Substitutions in a minibinder against Leptospira NosL

Target, the accessory protein NosL from Leptospira: MKNRIYYSSLIILILSVGCAKNEPILPEAGREQCQYCSMSIVDFRFHAQFLTQKGRRYYFDSIECLQSYIRENQPAIRSIWVSDFENPGKMLLEPNAVFVQSESIHSPMGRGLGAFRSLERAKSYLTLHTGILIQ

Starting design, a 90-residue minibinder: GRKIRVRGIATVTPNPYNRKYRMIAHLIDEDGRPRDLVFIAKPIGERLYSARVFDSKEMREIGTAIFRAPEDLEKIREPIDIEVDVEVNQ

A model of the two together, with the target as the first chain:
């Protein structure tokens, strides 16, 4: 007799795998550890995270730590989010963020890297603080 | 691995959630070369710490260190003088 029911059941099972939502999930302060440097994540001016193609989420205490992790491990990334330096914990999709490097930005690893929600906000910051836009 | 001796000023940022301490340090090696390093330290004894060491300009882990601090790092509120041997990764 026919086994077509098994194919329908298999399709449903396959579709349930990898259900992680493609959106940022803000961790509670101190709950998650930076995947690169191991410090607990508490300063949400600099928080960064990514979701892998397999649906695993990785958290970082800084943009620099996220960048170093990616450079060293080359994970298969679906999306990257970075916190707006001016609105801590308000997560930006990384391609839409504008990055500034400045000595006035006291980032966790000391590189002075901060993310801004727009070019206008980044330029406004740079009218008051010495720094550069990072491509 | 190779060892380098560095000395200078460090600023300590404690993290009470997991008992790790970030030290941003502006140091000089024995040849007088500047070494801007970050230590991520954990306690392993009385004022004794084991740390992962990062080059802050390259943003890359370069080695490890074991050192004794002048005080418990959780009590430090001002920059401190440090002198540390760093075991550099090959």
């Amino acid at each position: 007799m026919k086994n077509r029911i098994y194919y329908s059941s298999l399709i449903i099972l396959i579709l349930s795998v990898g259900c992680a939502k493609n959106e940022p999930i803000l961790p509670e302060a101190g709950r998650e550890q930076c995947q690169y440097c191991s410090m607990s994540i508490v300063d949400f001016r600099f928080h960064a995270q990514f979701l892998t193609q397999k649906g695993r989420r990785y958290y970082f205490d800084s943009i620099e730590c996220l960048q170093s992790y990616i450079r060293e491990n080359q994970p298969a990334i679906r999306s990257i989010w970075v916190s707006d330096f001016e609105n801590p914990g308000k997560m930006l999709l990384e391609p839409n963020a504008v990055f500034v490097q400045s000595e006035s930005i006291h980032s966790p690893m000391g590189r002075g890297l901060g993310a801004f929600r727009s070019l206008e906000r980044a330029k406004s910051y740079l009218t008051l603080h010495t720094g550069i836009l990072i491509q | 691995g190779r060892k380098i001796r560095v000395r200078g000023i460090a600023t300590v940022t404690p993290n009470p959630y997991n008992r790790k301490y970030r030290m941003i340090a502006h140091l000089i090696d024995e040849d007088g070369r500047p070494r801007d390093l970050v230590f991520i330290a954990k306690p392993i004894g009385e004022r004794l710490y084991s740390a992962r060491v990062f080059d802050s300009k390259e943003m890359r882990e370069i080695g490890t260190a074991i050192f004794r601090a002048p005080e418990d790092l959780e009590k430090i509120r001002e920059p401190i003088d440090i002198e540390v041997d760093v075991e550099v990764n090959q």

The site on NosL consisted mainly of two loops. One, running through Y36, C37, S38, M39 and S40, offered backbone groups and serine hydroxyls for hydrogen bonding alongside nonpolar side chains. The other presented the hydrophobic P108 and M109, and a helix bearing E64, S68 and R71 completed the surface.

The starting binder met the first loop with its own loop residues N15, Y17 and N18. Its strands supplied R22, V38, I40, R52 and F54 across the two target loops, while its M59 reached the helix. Every structure described here, and every rise, fall or lack of change in binding, was estimated by computation rather than measured. Each design was made from, and compared with, the best one so far, called the parent; substitutions always refer to the binder.

1. V38L, in strand 3, made a poorer predicted binder. The valine had rested against target M109, and the leucine did the same, so the contacts did not explain the drop. Possibly the shorter, beta-branched valine was better suited to the strand.

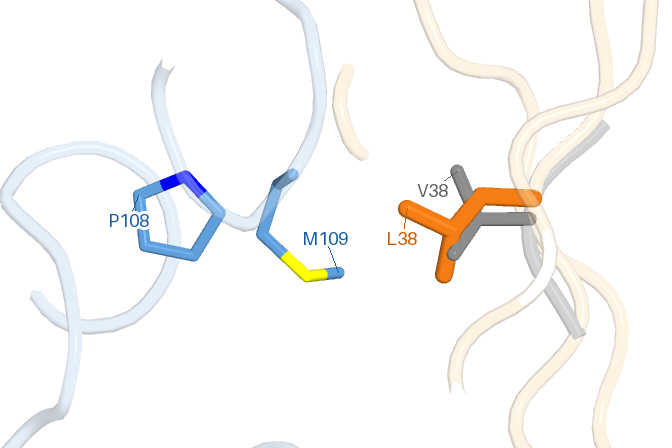
V38L is shown beside target P108 and M109, with the old side chain in gray, the new one in orange and target residues in blue. Each close-up shows one of several predicted models, with close polar atoms joined by dashes; the text follows the consensus of the predictions, so the two can differ.

2. With R60W, in strand 5, computed binding went down. The arginine had only grazed target Y36, R71 and E72, whereas the tryptophan lay against R71. An indole can pair favorably with arginine, but here the new contact apparently did not repay putting a bulky ring at a peripheral position.

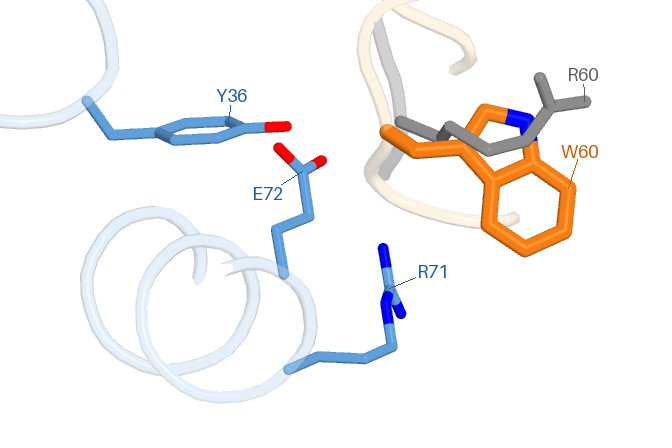
R60W is shown with target Y36, R71 and E72.

3. R52L, in strand 4, sent computed binding sharply down. The arginine had hydrogen-bonded to the backbone of target Y36 and to target S38; with leucine, the binder could no longer be placed reliably. A leucine side chain cannot donate hydrogen bonds, which suggested that this polar link helped position the binder.

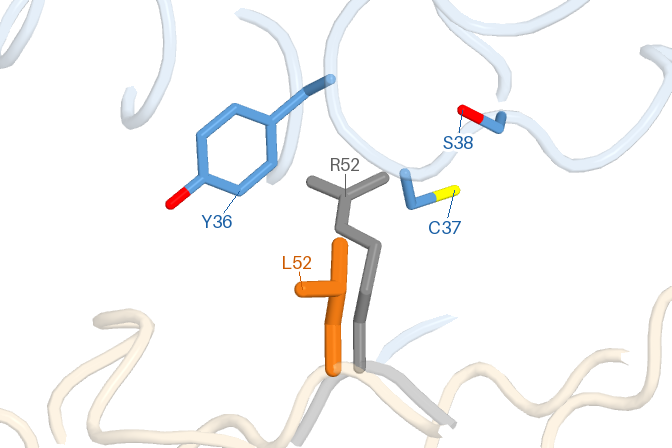
R52L is shown near target Y36, C37 and S38.

4. K20D, in the loop before strand 2, left computed binding about the same. The lysine had been at the fringe of target S38 and M39. The aspartate settled against M39, and binder R52 gained a hydrogen bond to the backbone of target C37, but with no clear benefit the parent was kept.

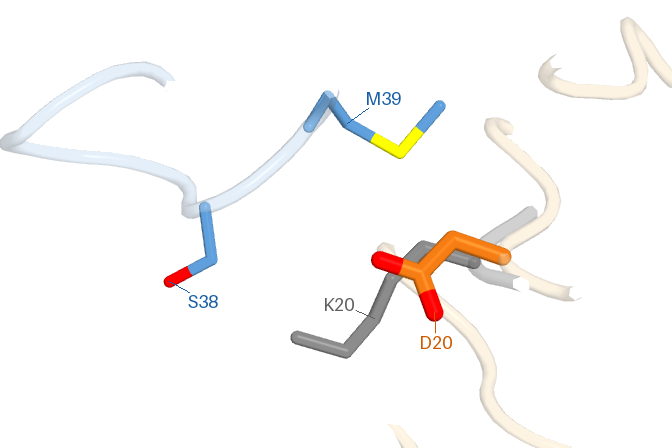
K20D is shown with target S38 and M39.

5. Combining N15F in the loop with M59L in strand 5 gave a much poorer predicted binder. N15 had contacted target M39 and S40 and hydrogen-bonded to the S40 backbone; phenylalanine met target V42 instead. L59 kept the backbone hydrogen bonds to target S68 and R71 and added one to Y36, but traded target M109 for R111. Binder I40 also lost target C37. Either substitution, or both, could have been responsible.

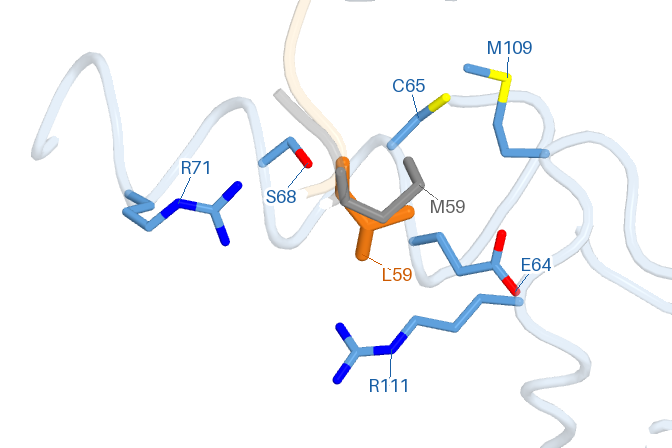
M59L is shown among target E64, C65, S68, R71, M109 and R111.

6. For N18I in the loop together with R22L in strand 2, computed binding fell steeply. N18 had hydrogen-bonded to target S40 and the S38 backbone. R22 had lain against target M39 and P108, forming a salt bridge to target D61 and a hydrogen bond to the P108 backbone. Neither aliphatic replacement could supply such polar interactions, and no dependable bound arrangement emerged.

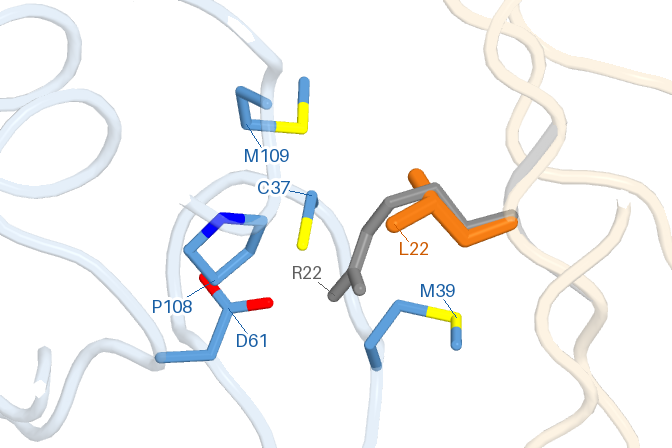
R22L is shown with the variant laid onto the parent's pose, beside target C37, M39, D61, P108 and M109.

7. R22V alone also produced a far poorer predicted binder, again with its placement on NosL uncertain. Replacing this arginine was therefore damaging even with N18 intact. Valine presumably lacked both the reach to lie along target M39 and P108 and the polar tip to engage target D61 and the P108 backbone.

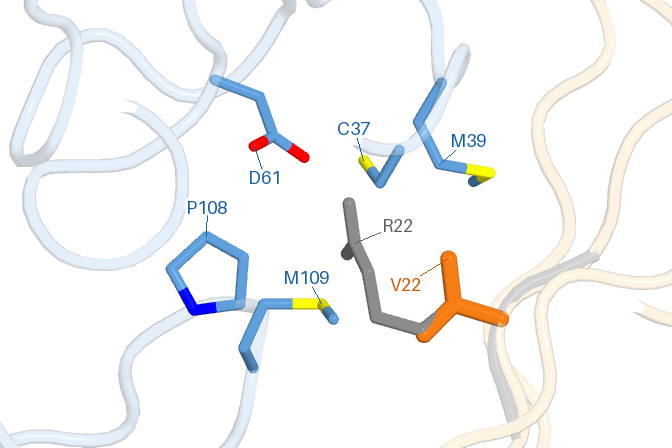
R22V is shown superimposed on the parent's pose, with target C37, M39, D61, P108 and M109.

8. With the loop substitutions N18E and S56P, computed binding went up. E18 hydrogen-bonded to the side chain and backbone of target S40, while binder K20 took over the bond to the target S38 backbone. Where S56 had only skimmed target M109 and R111, proline sat against G110, perhaps also stiffening its own loop. Binder R52 gained target C37, although binder N15 lost its hold on M39 and S40. The credit could not be divided, and both substitutions passed into the new parent.

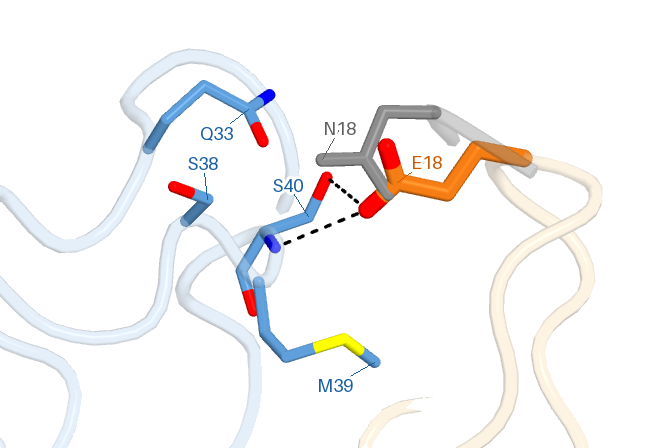
N18E is shown with target Q33, S38, M39 and S40.

9. R52Y made a much poorer predicted binder than this new parent. The arginine had been hydrogen-bonding to target S38 and the backbones of Y36 and C37, and the tyrosine variant had no trustworthy docked position. Taken with R52L, this suggested that neither hydrophobic bulk nor a hydroxyl on a rigid ring could stand in for a guanidinium group on a flexible chain.

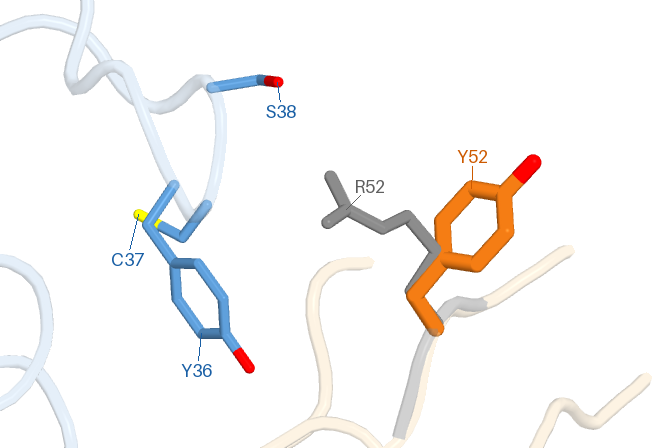
R52Y is shown overlaid on the parent's pose, next to target Y36, C37 and S38.

10. N15D raised computed binding and was carried forward. In the parent, the asparagine had been only marginally in touch with target M39. Aspartate fitted against target M39 and S40 and hydrogen-bonded to the side chain and backbone of S40, plausibly because a carboxylate is a good acceptor for both a hydroxyl and an amide NH. Binder P16, Y17 and I40 gained contacts with target V42, S40 and M109, respectively. Meanwhile, binder E18 gave up its bonds to S40, and binder K20 drew away from M39.

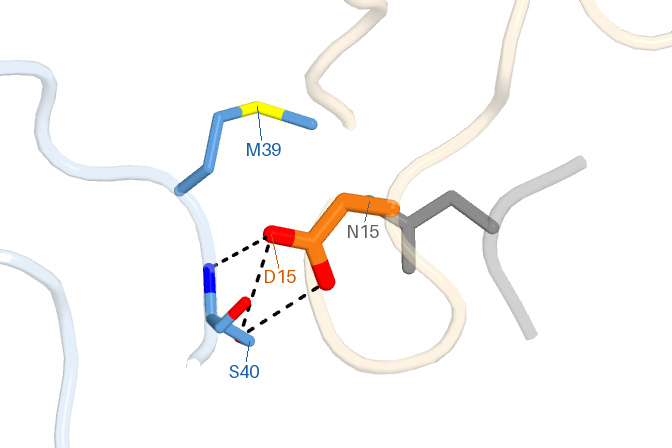
N15D is shown beside target M39 and S40.

11. D15L, at the same position, drove computed binding far down. Leucine removed the carboxylate that had bonded to target S40, and the complex could not be modelled with confidence. Since leucine is similar in shape to aspartate, the position seemed to need hydrogen bonding more than nonpolar contact, consistent with the earlier design containing N15F.

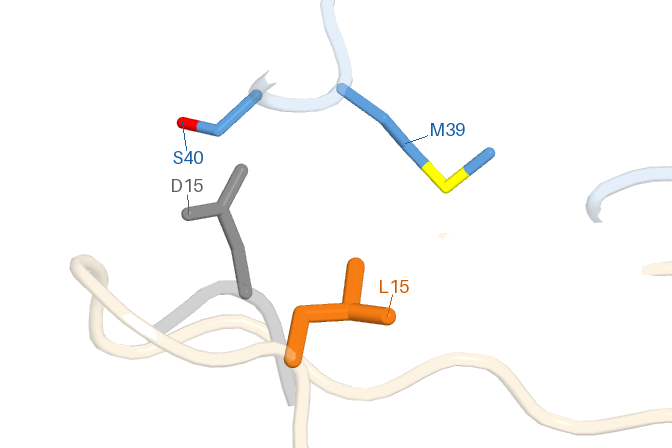
D15L is shown with target M39 and S40.

12. E61F, in strand 5, yielded a better predicted binder, which became the parent. The glutamate had contributed only a backbone hydrogen bond to target Y36. Phenylalanine kept it and laid its ring against target Y36 and C37, probably covering nonpolar surface that suited a carboxylate poorly. Elsewhere, binder R22 recovered its salt bridge to target D61, and the binder P56 backbone bonded to target R111. Target C37 regained contact with binder I40 and lost it with binder F54.

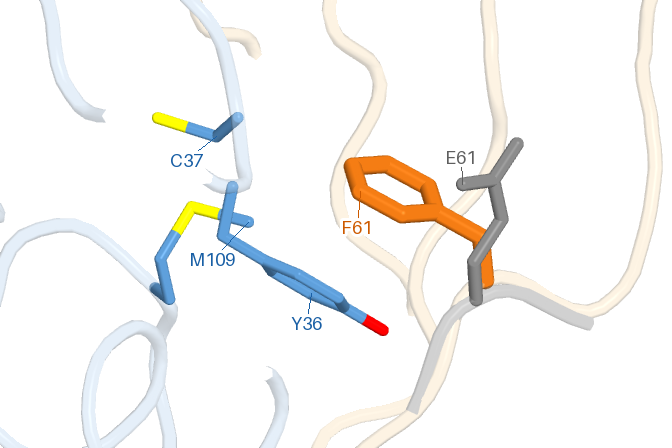
E61F is shown with target Y36, C37 and M109.

13. T13I in strand 1, paired with Y17F in the loop, made little difference to computed binding, and neither was kept. Position 13 remained at the very edge of target M39. F17 covered target A29, G30, S40 and V42 just as the tyrosine had, suggesting that the ring did the work and the hydroxyl was dispensable.

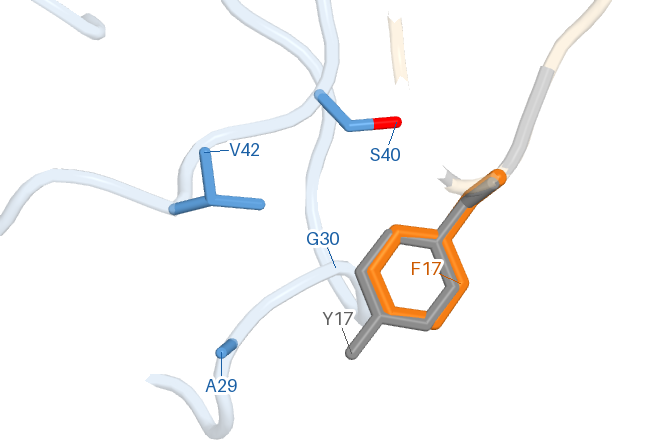
Y17F is shown against target A29, G30, S40 and V42.

14. When V38Y and I40Q were made together in strand 3, computed binding dropped a long way. Binder Y38 still met target M109. Binder I40 had spanned target C37, M39 and M109, but glutamine kept nonpolar contact only with M39, while hydrogen-bonding to the C37 backbone. Hydrogen bonds from binder K20 to target S38 and from binder K57 to target R111 also disappeared. An amide in this sulfur-rich, nonpolar patch may have been costly, though the bulk of the tyrosine could equally have contributed.

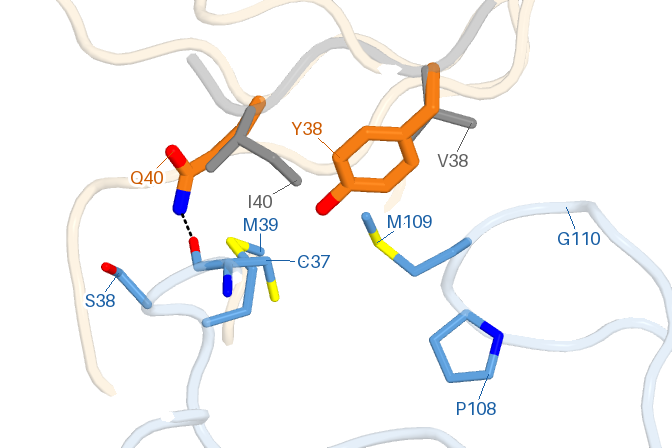
I40Q and V38Y are shown with target C37, S38, M39, P108, M109 and G110.

15. After E58A, in the loop before strand 5, computed binding was essentially unchanged. Glutamate and alanine each hydrogen-bonded to target R71 through the binder's main chain, which probably explains why shortening the side chain mattered so little. The parent retained E58.

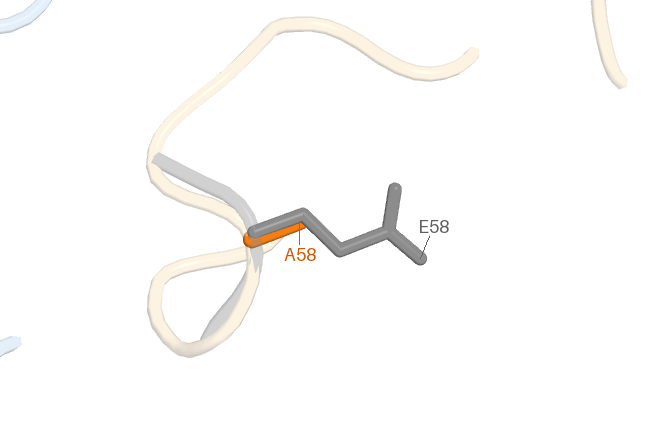
E58A is shown with no target residue close enough to be drawn.

16. The design carrying I40V and M59R was a poorer predicted binder. Valine kept target M39 but no longer reached C37 or M109. M59 had rested against target E64, Q67 and R111; arginine kept the backbone bond to target S68 but brought its positive charge close to target R71 and R111. Binder P56 also lost its contacts with target G110 and R111. Reduced packing and charge repulsion were both plausible causes, and this design could not separate them.

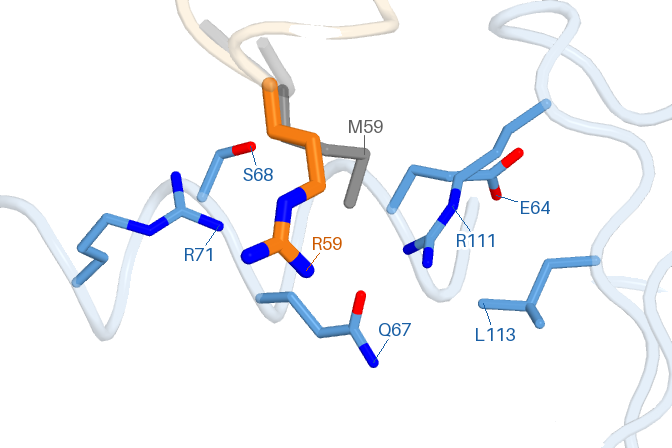
M59R is shown among target E64, Q67, S68, R71, R111 and L113.

17. With I24M, in strand 2, computed binding stayed about level, so the parent stood. Isoleucine had brushed target S107 and P108, and methionine extended that glancing contact to M109 and G110. The salt bridge from binder R22 to target D61 was lost without evident cost, hinting that the arginine's value went beyond that charge pair.

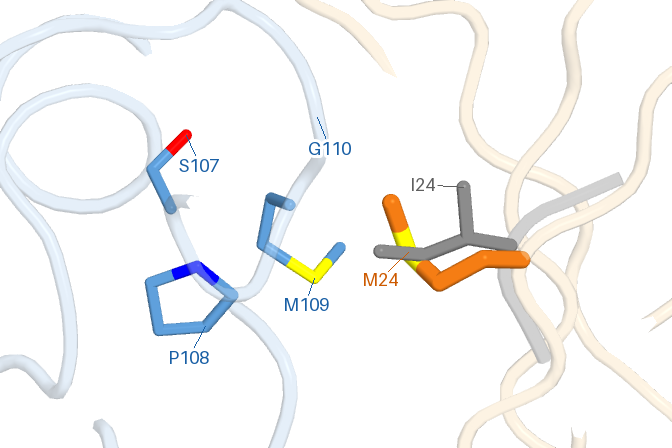
I24M is shown near target S107, P108, M109 and G110.

The best overall was design 12, which carried N15D, N18E, S56P and E61F. It was a far better predicted binder than the starting design, and its interface was modelled with confidence.

Final sequence: GRKIRVRGIATVTPDPYERKYRMIAHLIDEDGRPRDLVFIAKPIGERLYSARVFDPKEMRFIGTAIFRAPEDLEKIREPIDIEVDVEVNQ

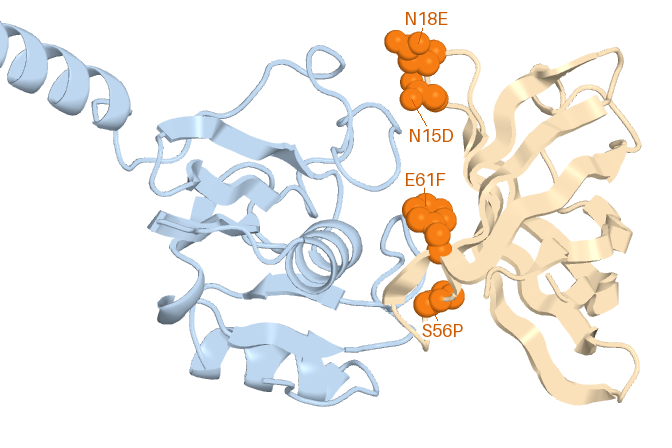
The whole final complex is shown with the target in pale blue, the binder in pale orange and the side chains that differ from the start as orange spheres.

Against NosL, the predictions favored a binder that satisfied the polar groups of the target's Y36 to S40 loop while covering the nonpolar surface around it. The clearest preferences were for aspartate at binder position 15, facing target S40; arginine at 52, reaching the target Y36 backbone; and arginine at 22, lying along target M39 and P108 near D61. Every hydrophobic or aromatic replacement tried at these positions greatly lowered computed binding.

Around those anchors, the predictions favored phenylalanine at binder position 61, against target Y36 and C37, and valine over leucine at 38, against target M109. Binder I40, M59 and P56 also looked worth keeping, though the evidence came from paired substitutions, as did the tolerance for either aromatic ring at 17. Binder F54 covered target Y36 and M109 but was never varied, and the contribution of E18 remained unresolved. Binder residues 56 to 59 met target S68, R71 and R111 largely through their backbone, so the shape of that segment probably mattered. The changes to avoid, on these predictions, were trading the polar anchors for hydrophobic bulk, enlarging position 38 or putting tryptophan at 60 and, less certainly, making position 40 smaller or polar or placing a positive charge at 59 beside the target's arginines.